# Side-chain preferences of a minibinder against a DUF2493 protein

A leucine at the end of a target helix is the most distinctive residue of this site, surrounded by hydrophobic side chains from the binder's strands, helix and C-terminal loop. The target is a DUF2493 domain-containing protein from Actinomycetes, and the binder is a 69-residue minibinder. All structures and binding effects here are computed rather than measured, and may be mistaken.

Target sequence: MRVIVTGSRHWRDRGAVYEALNAVYQEHGSFVLVHGDCATGADAMAHDWAGVANQLVRVEEQRFPAAWEARGKAAGPERNERMVKAGAELVLAFPLPGGKGTQHTMKLAREAGIEVRVIPNE

Starting design: MKLTVDPERTAELDNGLTVFMATKDGKEYLVVKDGKKEKRIKIKPADTFAFDLAVDLFGAPNAELLELQ

Predicted starting complex, target first:
């Protein structure tokens, strides 16, 4: 099972990210955590979760960094397309207002028939 | 120095595992114990979620335990 995390680089609620990932493990057991490898926000929090979790149980992490140096402004959308095209059974979305990258990934996932779970910001 | 166990963050799970936080030489560890076998995981100060995560993960019906055998 593959689970995509997508969310704002400005997401601050670590507890919401951890609770959502814990819930996936409770529901399905081991899975592959997939994210865009951003240095901040939901991706960074998912990475932190995986760093502890994979020492306790079997959870894999697959990172899709954007090719900023090679592609410039197109790197983010290109990476999001690669990430969704690789396939997933679930997307956990952590959106904030004005977050275009998260909305792009959510749109791609819905077009591919992938379930999208949107986590409210608090 | 011996591990100093945190009694406020200790749990005995229904599957027979014991999970607890402990310190040694100013460093914090998450310990998962199965009888005489144990795993100690050094916890970074930023990973304050580690105890609750361990309880959730090892309490799950589908848990696949690592490195405790």
């Amino acid at each position: 099972m593959r689970v995509i995390v997508t969310g704002s680089r400005h997401w601050r609620d670590r507890g919401a990210v951890y609770e959502a990932l814990n819930a996936v493990y409770q529901e399905h057991g081991s899975f592959v955590l997939v994210h865009g490898d951003c240095a901040t926000g939901a991706d960074a929090m998912a990475h932190d979760w995986a760093g502890v979790a994979n020492q306790l149980v079997r959870v894999e992490e697959q990172r899709f960094p954007a090719a900023w140096e090679a592609r410039g402004k197109a790197a983010g959308p290109e990476r999001n397309e690669r990430m969704v095209k690789a396939g997933a059974e679930l997307v956990l979305a952590f959106p904030l207002p004005g977050g275009k990258g998260t909305q792009h990934t959510m749109k791609l996932a819905r077009e591919a028939g992938i379930e999208v779970r949107v986590i409210p910001n608090e | 120095m011996k591990l100093t166990v945190d009694p406020e963050r200790t749990a005995e799970l229904d599957n027979g595992l014991t999970v607890f936080m402990a310190t040694k030489d100013g460093k914090e560890y998450l310990v998962v114990k199965d009888g005489k076998k144990e795993k100690r995981i050094k916890i970074k100060p930023a990973d304050t979620f580690a105890f609750d995560l361990a309880v959730d993960l090892f309490g799950a019906p589908n848990a696949e335990l690592l490195e405790l055998q």

That leucine is target Leu56. Each variant is made from, and compared with, the best design so far, which changes only when a variant ranks higher.

## L66F

Binder Leu66, in the C-terminal loop, rests against target Leu56, Val57 and Arg58. Phenylalanine here is predicted to be tolerated. The ring makes no steady contact with the target, suggesting that the starting design depends little on this side chain.

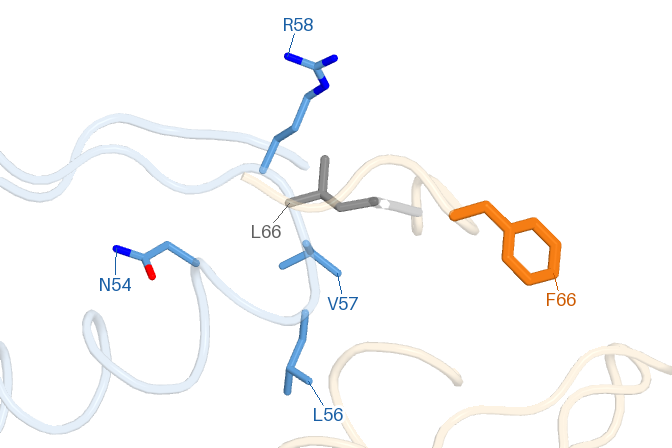
L66F, with the old side chain in gray, the new one in orange, and target Asn54, Leu56, Val57 and Arg58 in blue. The close-ups each come from a single predicted structure, whose polar contacts are dashed; a bond that most other predictions lack is treated as absent in the text.

## D56T

Asp56, on the binder helix, touches and hydrogen-bonds to target Asn22, while its backbone bonds to target Gln26. Mutation to threonine leaves the ranking about the same. Threonine touches both residues without those hydrogen bonds, so the bonds appear dispensable.

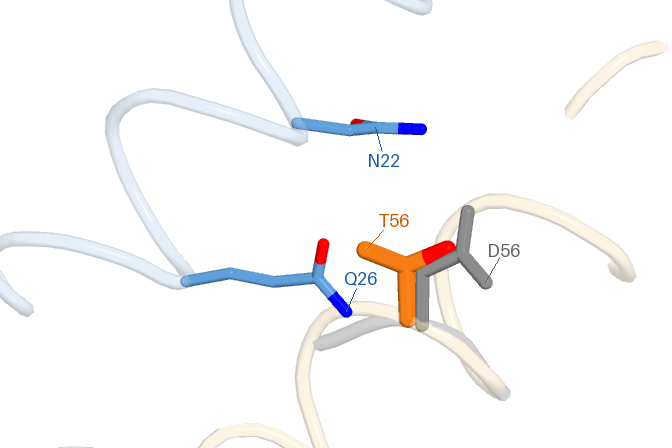
D56T beside target Asn22 and Gln26.

## L57F

Binder Leu57, also helical, sits among target Tyr25, Ala53, Leu56 and Val57. Replacing it with phenylalanine is predicted to be damaging. The binder can no longer be placed reliably, so new contacts are unknown, but a rigid ring may be too bulky for this hydrophobic pocket.

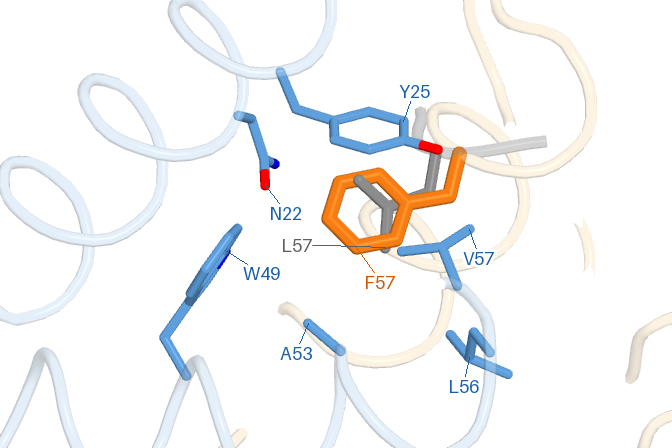
L57F among target Asn22, Tyr25, Trp49, Ala53, Leu56 and Val57.

## L57Y

Tyrosine takes the place of the same binder leucine, between target Tyr25, Ala53, Leu56 and Val57. The variant ranks lower, and its position on the target is uncertain. The two results together suggest a pocket better suited to a branched aliphatic chain than to an aromatic ring.

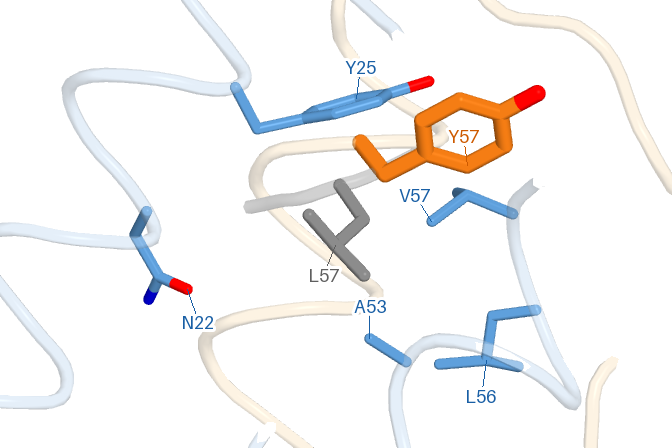
L57Y with target Asn22, Tyr25, Ala53, Leu56 and Val57.

## L30H

Leu30, on the binder's third strand, contacts target Leu56. With histidine here, the design comes out behind in the prediction. No dependable arrangement of the complex emerges, though a polar ring is plausibly a poor partner for the target's leucine.

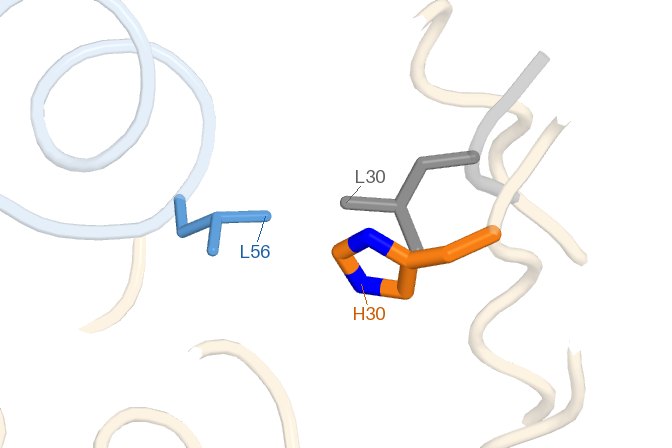
L30H next to target Leu56.

## I41L

Ile41, on the binder's fourth strand, lies against target Gln55 and Leu56. The leucine variant ranks about level with the starting design. Leucine reaches the same residues, probably supplying similar hydrophobic cover, although the backbone of binder Glu64 loses its hydrogen bond to target Tyr25.

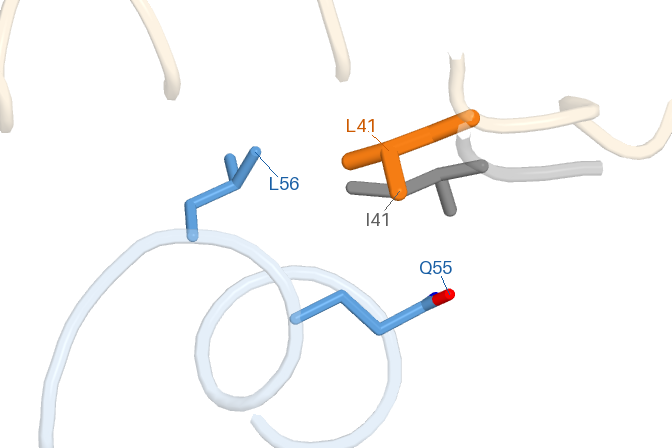
I41L with target Gln55 and Leu56.

## D56Y

Tyrosine replaces binder Asp56, the hydrogen-bonding partner of target Asn22 and Gln26. The mutation is predicted to be tolerated. Tyrosine lies against both and keeps the backbone bond to Gln26, while binder Phe49 and Leu66 gain contacts with target Asp48 and Gln55, respectively. The position seems open enough for quite different side chains.

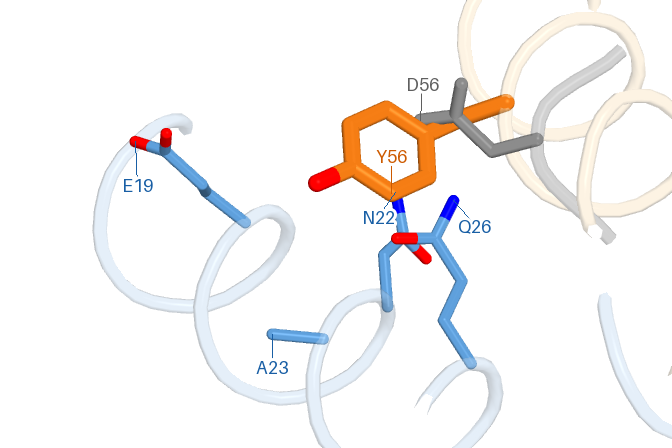
D56Y near target Glu19, Asn22, Ala23 and Gln26.

## L53I

Leu53, on the binder helix, meets target Trp49, Val52 and Ala53. Isoleucine brings neither a predicted gain nor a loss. It exchanges target Ala53 for Tyr18, and binder Glu64 loses its backbone bond to target Tyr25. This hydrophobic patch apparently accepts either branching pattern.

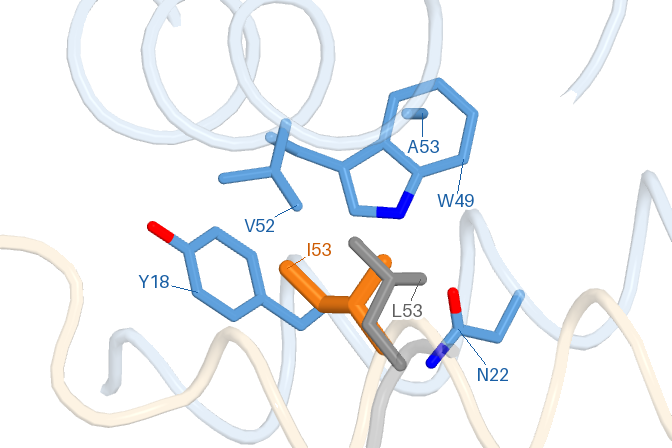
L53I among target Tyr18, Asn22, Trp49, Val52 and Ala53.

## F58Y

Phe58, on the binder helix, leans on target Leu56. Adding a hydroxyl to make tyrosine leaves the ranking essentially unchanged. The ring keeps its contact and hydrogen-bonds to that leucine's backbone, and binder Leu66 reaches target Gln55. The new bond may merely offset the cost of taking the hydroxyl out of water.

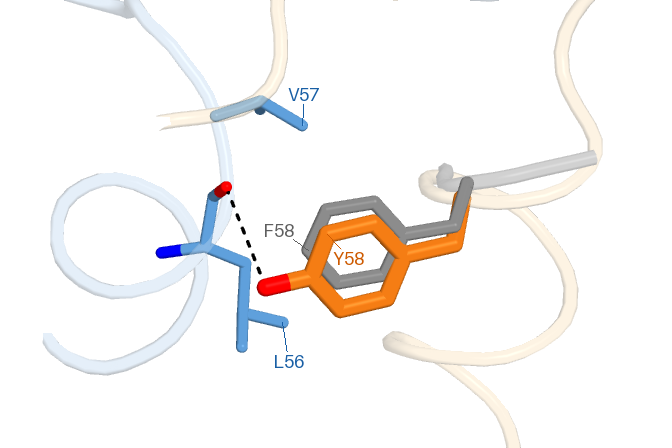
F58Y beside target Leu56 and Val57.

## A60Y

Ala60, in the loop after the binder helix, touches target Tyr25 and Gln26. Tyrosine is predicted to be tolerated. It contacts and hydrogen-bonds to Gln26 but leaves Tyr25. Elsewhere, binder Glu67 meets target Val57, and binder Asp47 approaches the like-charged target Asp48. Binder Glu64 loses its bond to target Tyr25, and binder Leu66 its contact with target Leu56. These changes may roughly cancel.

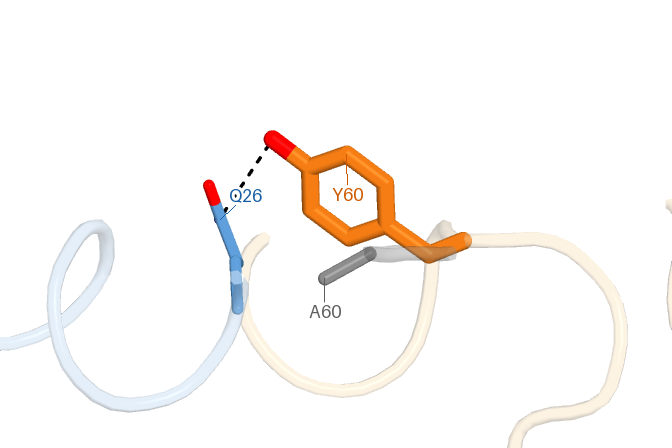
A60Y with target Gln26, the old binder superimposed on the new pose.

## A60L

Leucine replaces binder Ala60 beside target Tyr25 and Gln26. The variant ranks about the same, so the starting design remains the best so far. Leucine touches only Gln26, which loses its bond to the backbone of binder Asp56, while binder Leu66 gains target Gln55. Extra bulk here seems to rearrange contacts without net benefit.

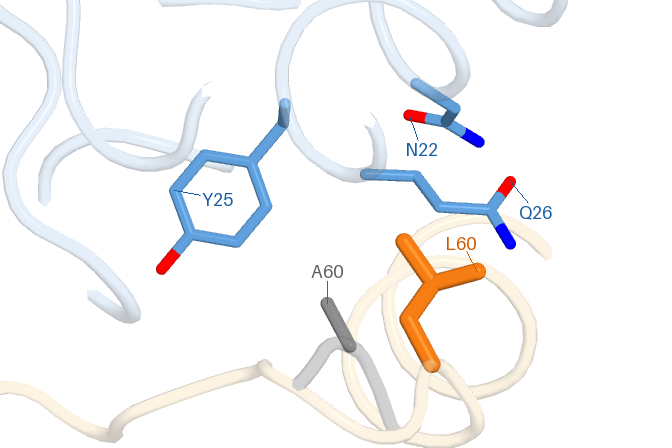
A60L near target Asn22, Tyr25 and Gln26.

## F58L

Binder Phe58, whose ring contacts target Leu56, becomes leucine. This is predicted to strengthen binding, and the mutation is carried forward. Leucine keeps the same partner, but contacts change elsewhere. Binder Lys39 now lies against target Gln55, binder Lys44 forms a salt bridge with target Asp48, and binder Asp47 leaves target Val52 and hydrogen-bonds to target Tyr18. The smaller side chain may let the binder settle in a way that neither phenylalanine nor tyrosine allows.

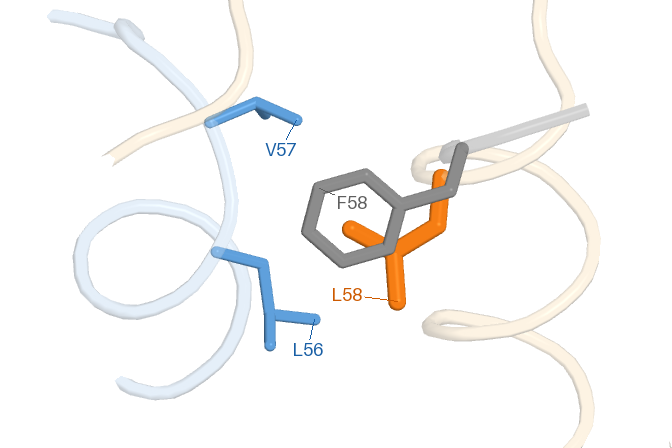
F58L beside target Leu56 and Val57.

## L66W

In the best design so far, binder Leu66 touches target Gln55, Leu56 and Val57 and shares a backbone-to-backbone hydrogen bond with Leu56. Mutation to tryptophan gives a predicted loss. Tryptophan keeps all these interactions, reaches target Arg58 and adds hydrogen bonds to the backbone of target Asn54 and Val57. The contacts do not explain the loss, though accommodating so large a ring might strain the loop.

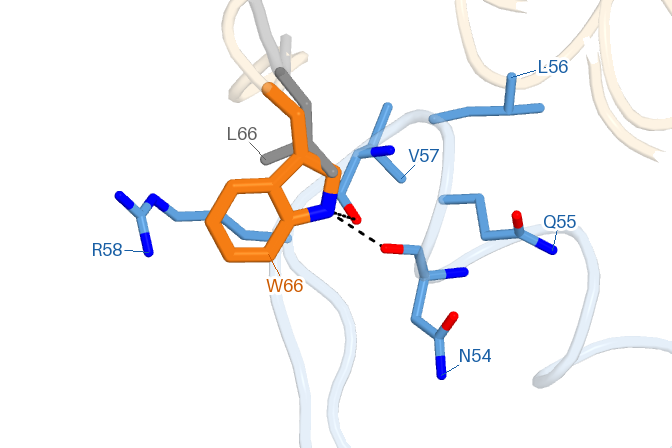
L66W along target Asn54, Gln55, Leu56, Val57 and Arg58.

## L65V

Binder Leu65, a loop residue, only grazes target Leu56 and Val57. The valine variant ranks higher, and L65V is retained alongside F58L. Valine is just as peripheral, but its neighbour, binder Leu66, gains contact with target Arg58. The benefit may be indirect, with the β-branched residue favouring an extended backbone along the target.

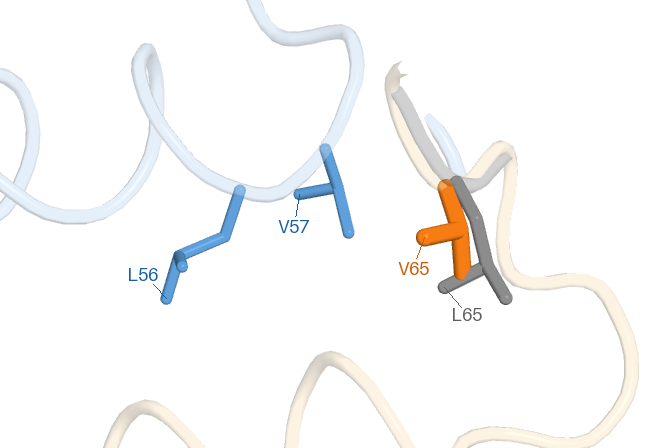
L65V near target Leu56 and Val57.

## F49H

Phe49, in the loop before the binder helix, now lies against target Arg14, Gly15 and Tyr18. Histidine is predicted to be advantageous and joins the retained mutations. It keeps the same partners, and the backbone of binder Ala46 gains a hydrogen bond to target Arg14. A smaller, more polar ring probably suits this partly polar edge of the site.

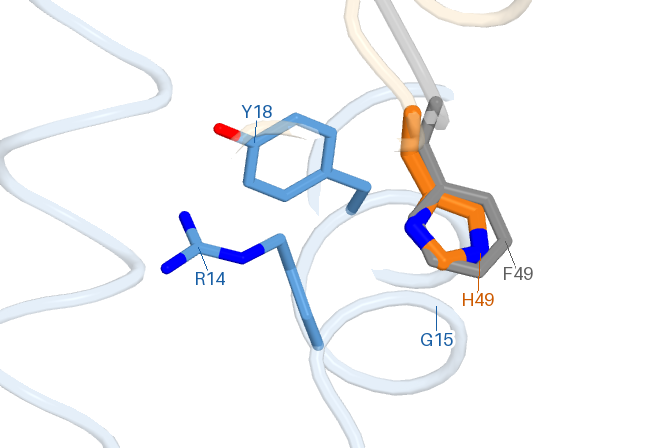
F49H against target Arg14, Gly15 and Tyr18.

## N62K

Binder Asn62, in the C-terminal loop, makes only glancing contact with target Tyr25. Lysine comes out about even in the prediction and is not retained. It hydrogen-bonds to the backbone of target Glu27 and touches target His28, but such outlying contacts from a flexible side chain may be worth little.

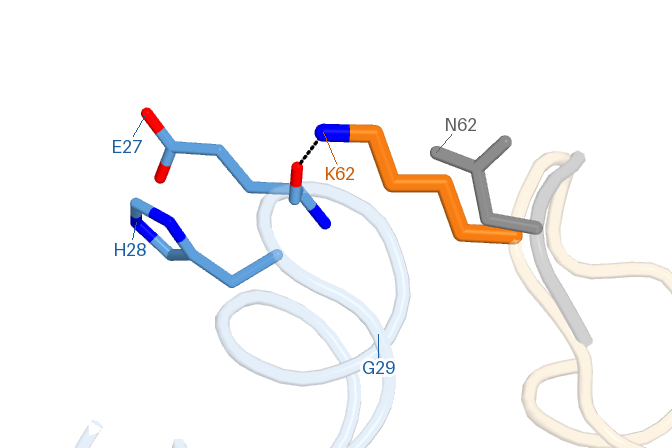
N62K with target Glu27, His28 and Gly29.

## I41L alongside F49H, F58L and L65V

Binder Ile41, still against target Gln55 and Leu56, becomes leucine in the best design so far. Here the mutation is predicted to weaken binding. Leucine has the same partners, so the contacts offer no explanation. Since the starting design tolerates this exchange, the rearranged interface may be more sensitive to side-chain shape.

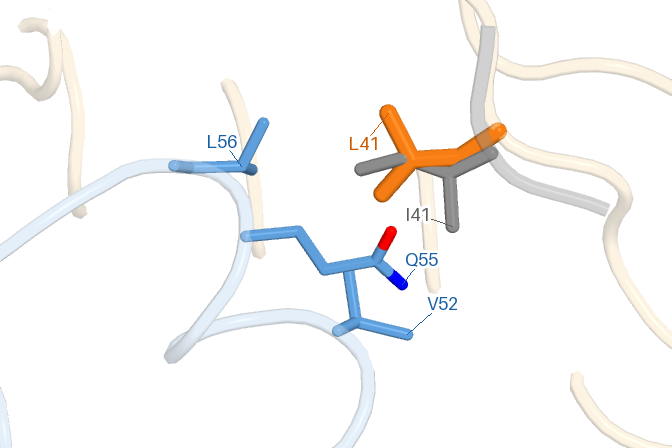
I41L with target Val52, Gln55 and Leu56.

## The design with F49H, F58L and L65V

The best design overall carries F49H, F58L and L65V. It ranks far higher than the starting design, and its interface is predicted with confidence.

Final design: MKLTVDPERTAELDNGLTVFMATKDGKEYLVVKDGKKEKRIKIKPADTHAFDLAVDLLGAPNAEVLELQ

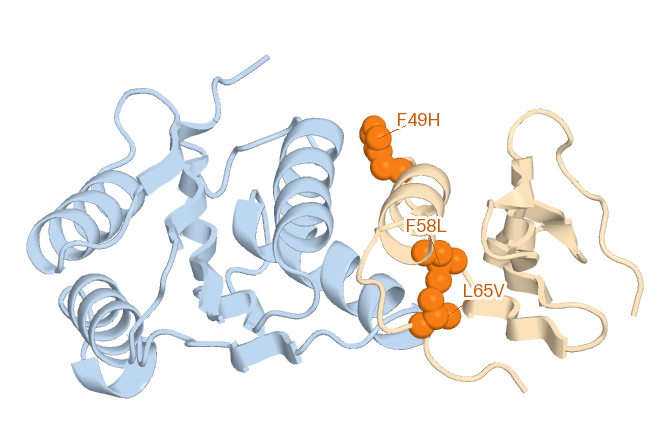
The whole final complex, with the target in pale blue, the binder in pale orange and side chains that differ from the start as orange spheres.

The predictions favour an aliphatic centre. Binder Leu30, Ile41, Leu58 and Leu66 surround target Leu56, while binder Leu53 and Leu57 cover the surface around target Trp49 and Ala53. Leucine is preferred to the aromatic alternatives at binder positions 57 and 58, and isoleucine is the safer choice at 41. Position 53 accepts either, at least in the starting design.

Around this centre, the favoured design has compact or polar side chains. Binder His49 sits beside target Arg14 and Tyr18, binder Asp47 bonds to that tyrosine, and binder Lys44 pairs with target Asp48. Valine is preferred to leucine at binder position 65, between Glu64 and Leu66, whose backbones pair with the target's. Binder positions 56, 60 and 62 appear permissive, with no predicted gain from the replacements tried.

The predictions argue against aromatic rings at binder position 57, histidine at 30, tryptophan at 66 and, in the final interface, leucine at 41. They favour well-fitting side chains of modest size over larger ones that simply make more contacts.